The target is restriction endonuclease subunit R from Bacteroidota, possibly a single domain of it.

Target sequence: MIPDYTFETKVINSKEYLFDELRKKWLRLTPEEIIRQNCWKYLHFEKKYPKSLMIVEKQITINKLKKRFDLLIYNNHGQPEMIIECKAPSIKINEKVLNQILNYQYKIKAKYLLVSNGLESYCLKINLDQKKVEYLEEIPSCDFFN

Starting binder sequence: QLTLEEIEKAVEKAKSKRLRRLARQLYRFYKRALEAAKGGGKPSIQTAEQLELFQIFFRSMVEQANQ

The two are predicted to dock like this:
Amino acid sequence: MIPDYTFETKVINSKEYLFDELRKKWLRLTPEEIIRQNCWKYLHFEKKYPKSLMIVEKQITINKLKKRFDLLIYNNHGQPEMIIECKAPSIKINEKVLNQILNYQYKIKAKYLLVSNGLESYCLKINLDQKKVEYLEEIPSCDFFN
Amino acid sequence: QLTLEEIEKAVEKAKSKRLRRLARQLYRFYKRALEAAKGGGKPSIQTAEQLELFQIFFRSMVEQANQ
């Protein structure tokens, strides 16, 4: 379970906004955006991943289709370390959601995959060279500087 | 070679409730993908890559269950 964090909010024309510290801009306050903010804050404050290595809403081309990832963390060698897919709490993490993020792994080749709706979180470690996929009970802490 | 029976046994032996739930979701999709491949249709490149990742995942689970 990803904890709830605090963030700046404001109301403009009866609509609520939150401040996204990673992109330095105001976004509509939605359930999915709240989960995305909680995820990167958890990864940063509890798991020690640097904010400077986090990219939100990265767009890439897969099989001639454009795809946007919710959150991608790079390691200090410029390689994909973790792909994160965030969903609103009302969205069940089912086989269709899991299949989608696993398909992107084959193209991006990140070391870790995380999918979360704030209530359920699933983390996998993938080692393509050793042909291993491992379910992780805990989200791994950053080890770039050890 | 992994059989569906071996995979099912390993999934149900997993001690983690979250791992069992995840594995059951992946297993449902894996079975559908296998049936589609046997139906004589050519699987997409994406489907072949998915099957490879699922086979790697389930092999790891079966190996752990046999320890």

No binding measurements enter this account; every structure and every effect is a prediction.

The first mutant was R18F, in the binder's second helix. R18 formed a salt bridge with the target's E137 and hydrogen bonds to that residue's backbone and to Y135. The predicted effect on binding was strongly unfavorable. F18 could not be placed with confidence, probably because a phenyl ring supplies neither the charge nor the hydrogen bond donors of arginine. The starting design remained the template, the best design so far and the basis for the next mutant.

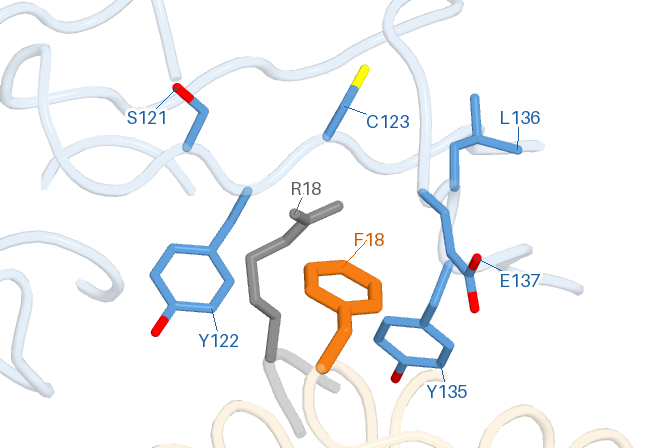
R18F, with the old side chain in gray, the new one in orange, and target residues including Y135 and E137 in blue. Dashes in these pictures mark polar contacts in a single prediction; the text follows the consensus of the predictions, so the two can differ.

Q46R, in the third helix, replaced a glutamine lying against the target's N103. Modelled binding was preserved. Arginine rested on the same residue and found no acidic partner, so its charge apparently added nothing. It was not kept.

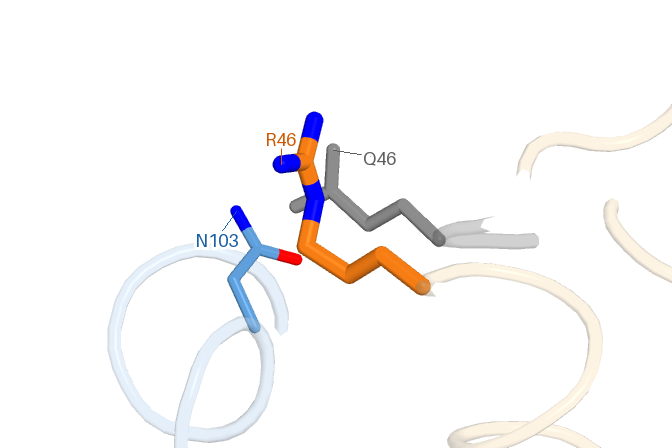
Q46R beside the target's N103.

Further along that helix, I56W replaced an isoleucine that touched the target's K131, K132 and V133. Predicted affinity climbed sharply. Tryptophan kept those neighbors and reached L128, while the binder's E49 gained a salt bridge to the target's K109. The broad indole probably covered nonpolar surface that isoleucine had left exposed. This became the template.

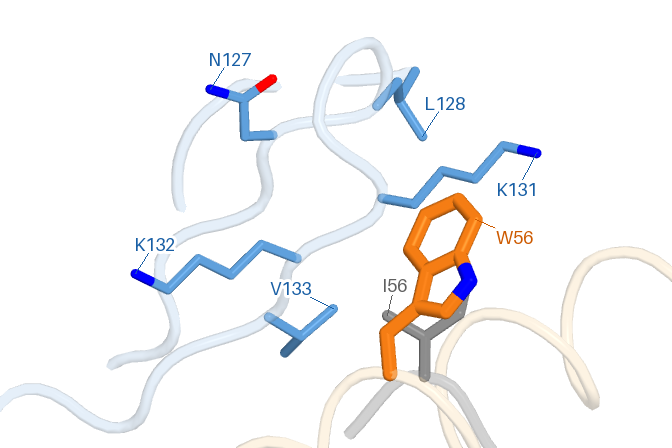
I56W with target residues L128, K131, K132 and V133.

R21N/Q46W/E49D/W56V followed. On the target, R21 had paired with E120 and bonded to the I93 backbone, Q46 had bonded to N63 and N103, E49 had paired with K109, and W56 had reached L128. This mutant was predicted to be a far weaker binder than the template. N21 only grazed the target's Y122, W46 gave up the hydrogen bonds, D49 bonded to Y106 without the salt bridge, and V56 fell short of L128. Losing the tryptophan plausibly mattered, though the blame could not be divided.

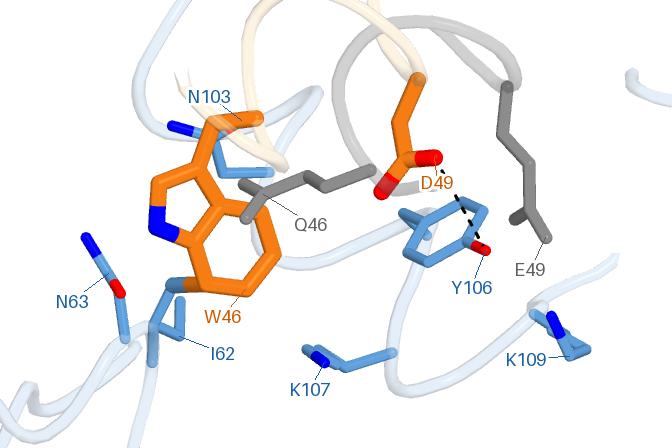
Q46W and E49D among target residues N63, N103, Y106, K107 and K109.

R32L, in the second helix, replaced an arginine salt-bridged to the target's E95. It came out level with the template in the calculation. Leucine hardly reached E95, suggesting that this ion pair contributed little, and the template stood.

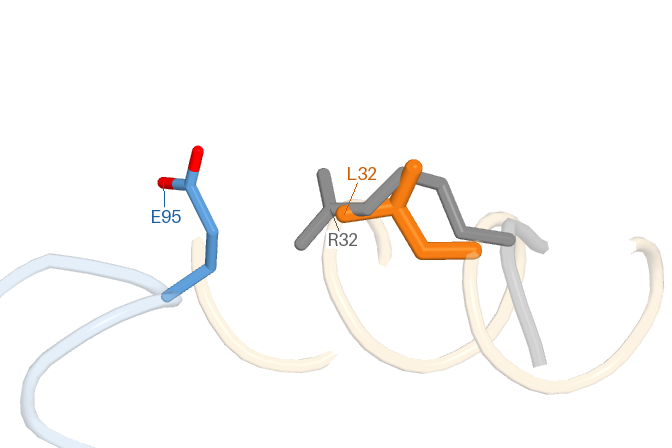
R32L near the target's E95.

F29L/Q46E changed a phenylalanine resting on the target's N99 and L102, along with the glutamine bonded to N63 and N103. The computed effect was neutral. L29 lay against the target's L98 and N99, while E46 made only glancing contacts. Either both changes were tolerated or they offset each other; the pair was not adopted.

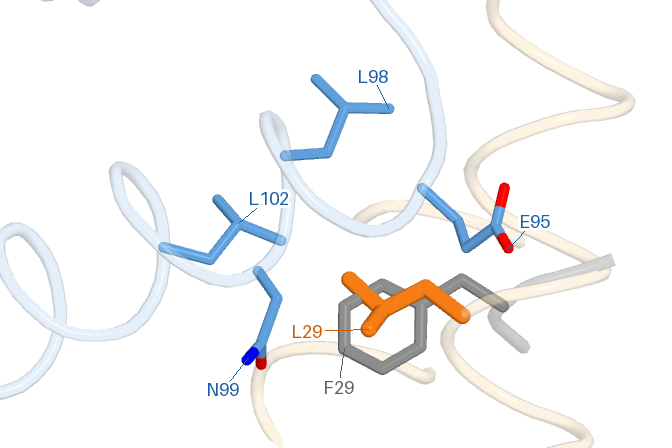
F29L with target residues E95, L98, N99 and L102.

In L19M/Q25T, the old leucine sat on the target's Y135, and the glutamine touched N94 and bonded to the E95 backbone. Predicted binding was enhanced. M19 stayed on Y135, T25 fitted against the target's N94, E95 and L98, and the binder's R28 gained a salt bridge to E95. Threonine's compact, partly nonpolar side chain may have suited that surface, although methionine could have contributed too. Both entered the template.

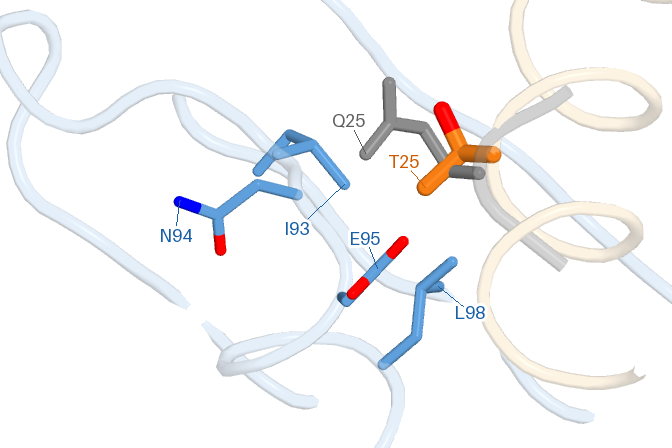
Q25T with target residues I93, N94, E95 and L98.

I45P/Q50N altered two third-helix residues, one skimming the target's Y106 and the other hydrogen-bonded to N103. Computed affinity held steady. P45 settled against Y106, while the shorter N50 lost the bond and touched the target's L102. A small gain may have balanced a small loss, and the template was unchanged.

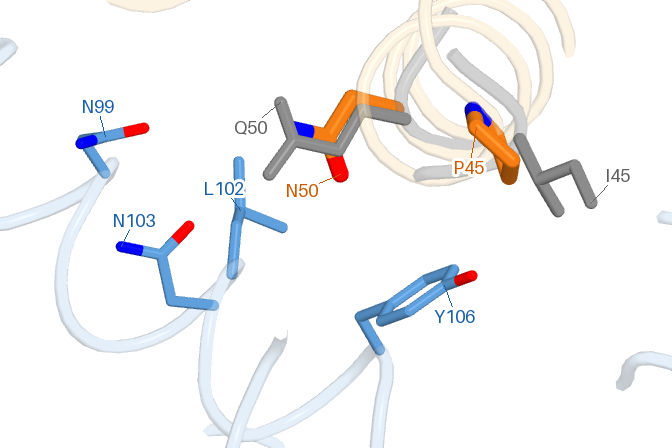
I45P and Q50N with target residues N99, L102, N103 and Y106.

T25Y replaced the threonine lying against the target's N94, E95 and L98. The model made this a weaker binder than the template. Tyrosine touched the same residues, so the contacts did not explain the loss; its ring may simply have been too bulky there. Threonine stayed.

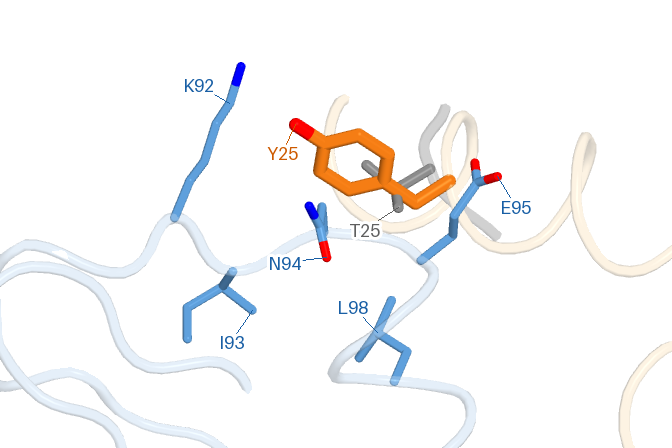
T25Y with target residues K92, I93, N94, E95 and L98.

R32H again changed the arginine paired with the target's E95. It was predicted to run even with the template. Histidine hydrogen-bonded to E95, and the binder's R28 lost its own salt bridge there. As with leucine, charge at position 32 seemed dispensable. The mutation was set aside.

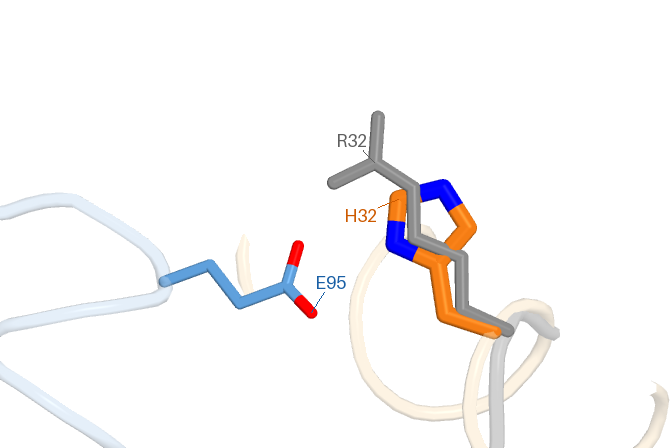
R32H beside the target's E95.

E49W replaced the glutamate that lay on the target's Y106 and paired with K109. The expected effect on binding was negligible. Tryptophan touched Y106 and L128, and this added nonpolar contact may have just paid for the lost salt bridge. It was not carried forward.

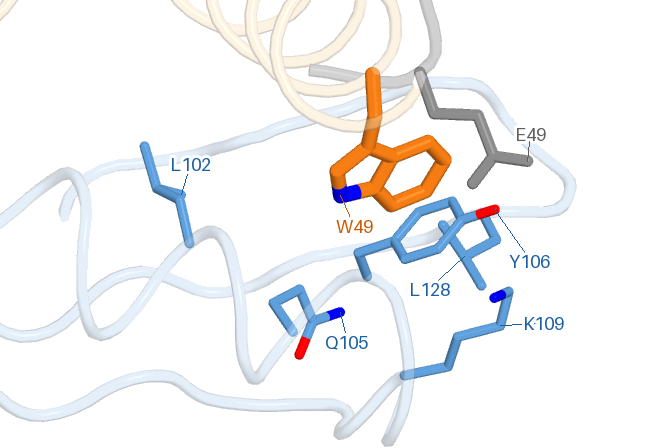
E49W with target residues Q105, Y106, K109 and L128.

Next came F29L/A37V/I45P/E49F. On the target, F29 had touched E95, N99 and L102, I45 had brushed Y106, and E49 had met Y106 and K109; A37 had no steady partner. Modelled binding was strengthened. L29 contacted E95, L98 and N99, P45 rested on Y106, F49 spanned Q105, Y106 and L128, and V37 stayed clear of the target. Since F29L and I45P had each appeared in neutral pairs, the phenylalanine was a tempting explanation, but no mutant isolated it. All four joined the template.

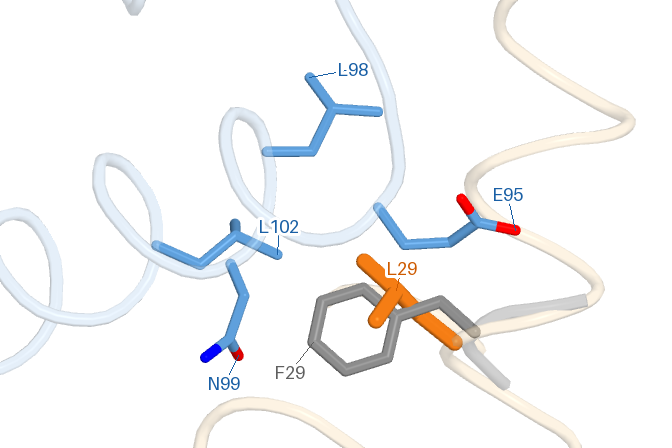
F29L, one of the four mutations, with target residues E95, L98, N99 and L102.

L22V/F49Y changed a second-helix leucine nestled among the target's L98, Y122, L124 and Y135, and the ring spanning Q105, Y106 and L128. Predicted affinity was maintained. Valine kept only the two tyrosines, while Y49 added a hydrogen bond to the target's Q105 and contact with K109. These changes may have compensated for each other, and neither was retained.

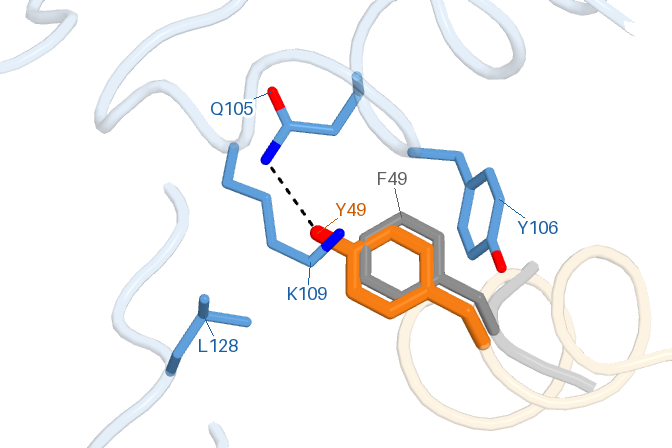
F49Y with target residues Q105, Y106, K109 and L128.

Q46A trimmed the glutamine that bonded to the target's N63 and N103 and touched Y106. The mutant was computed to bind as well as the template. Alanine kept only the Y106 contact, implying that those hydrogen bonds were worth little, perhaps because water could serve as well. The template was left alone.

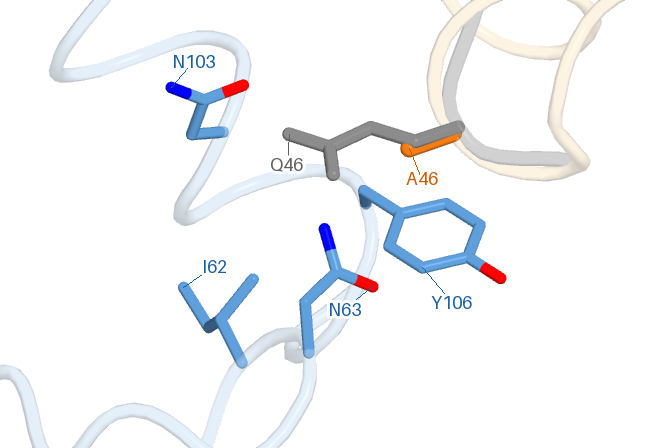
Q46A with target residues I62, N63, N103 and Y106.

S16G/R21Y/P45R/F57W reached across the interface. On the target, the loop residue S16 had bonded to E137, R21 had paired with E120, P45 had rested on Y106, and F57 had covered L124 and V133. The prediction put this mutant behind the template. Y21 gained the target's K92, I93 and Y122, and W57 extended to E134 and Y135, but G16 lost contact and R45 scarcely met Y106. The larger rings apparently did not make up for the lost interactions, though no single mutation could be blamed. All were dropped.

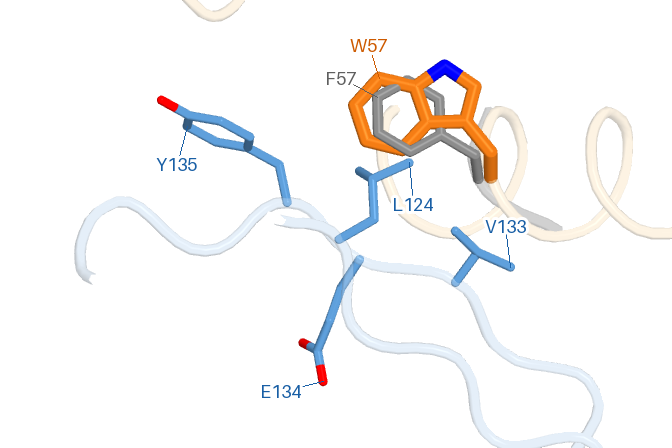
F57W with target residues L124, V133, E134 and Y135.

T25E/R32N changed the threonine against the target's N94, E95 and L98, and an arginine that by then only grazed E95. The predicted effect was nil. E25 kept N94 and L98 and bonded to the E95 backbone, perhaps offsetting the nearby like charge, while N32 made no lasting contact. The template stayed as it was.

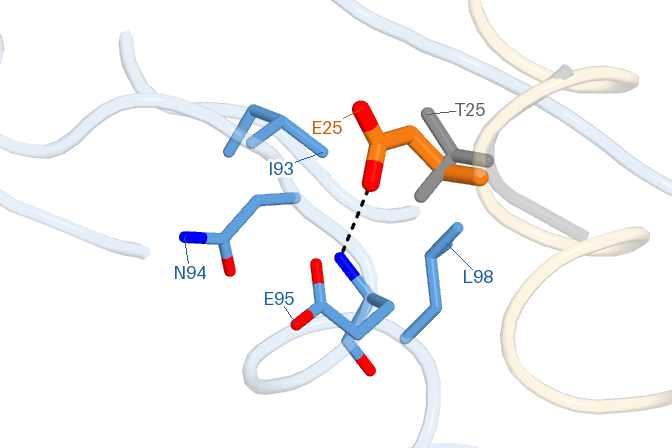
T25E with target residues I93, N94, E95 and L98.

L22Q/W56H replaced the leucine among the target's L98, Y122, L124 and Y135, and the tryptophan covering L128 and K131 to V133. Computed binding was greatly diminished. Q22 bonded to the target's S121 backbone and to Y135 but lost L98 and L124, and H56 no longer reached L128. Putting polar groups into two largely hydrophobic sites was the likely cause, although their shares could not be separated.

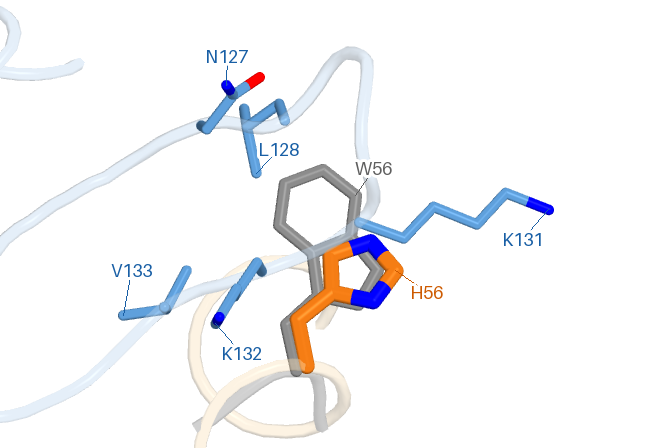
W56H with target residues L128, K131, K132 and V133.

The best design overall was therefore the template carrying L19M/Q25T/F29L/A37V/I45P/E49F/I56W. It was predicted to bind far better than the starting design, with a confidently modelled interface.

Final binder sequence: QLTLEEIEKAVEKAKSKRMRRLARTLYRLYKRALEAVKGGGKPSPQTAFQLELFQWFFRSMVEQANQ

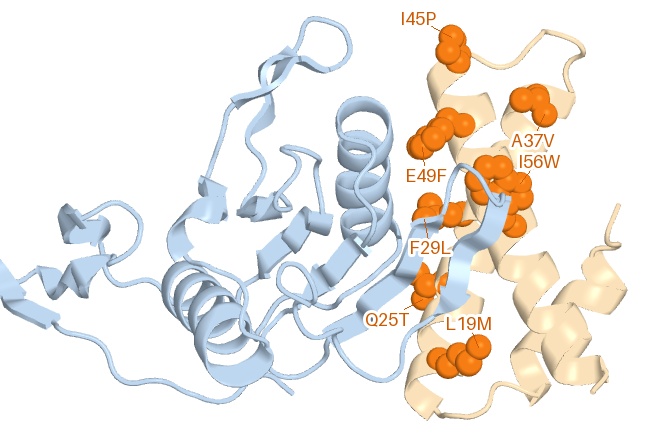
The final complex, with the target in pale blue, the binder in pale orange, and side chains that differ from the start as orange spheres.

Taken together, the predictions favored nonpolar coverage of this target by the binder's second and third helices. The clearest preference was for tryptophan at binder position 56, reaching the target's L128 as well as K131 to V133. The best design also placed L22 among the target's L98, Y122, L124 and Y135, and F57 on L124 and V133. An aromatic ring at 49 suited the target's Y106 and L128, though tryptophan alone brought no gain. Methionine at 19 and threonine at 25 were favored as a pair, and leucine at 29 and proline at 45 as part of a group.

Among polar positions, the models favored keeping R18, which initially bonded to the target's Y135 and E137, and more tentatively R21 opposite E120. Positions 32 and 46 tolerated quite different side chains despite their salt bridge and hydrogen bonds. The predictions argued against phenylalanine at 18 and tyrosine at 25 and, on the evidence of combined mutants, against a smaller residue at 56 or a polar one at 22.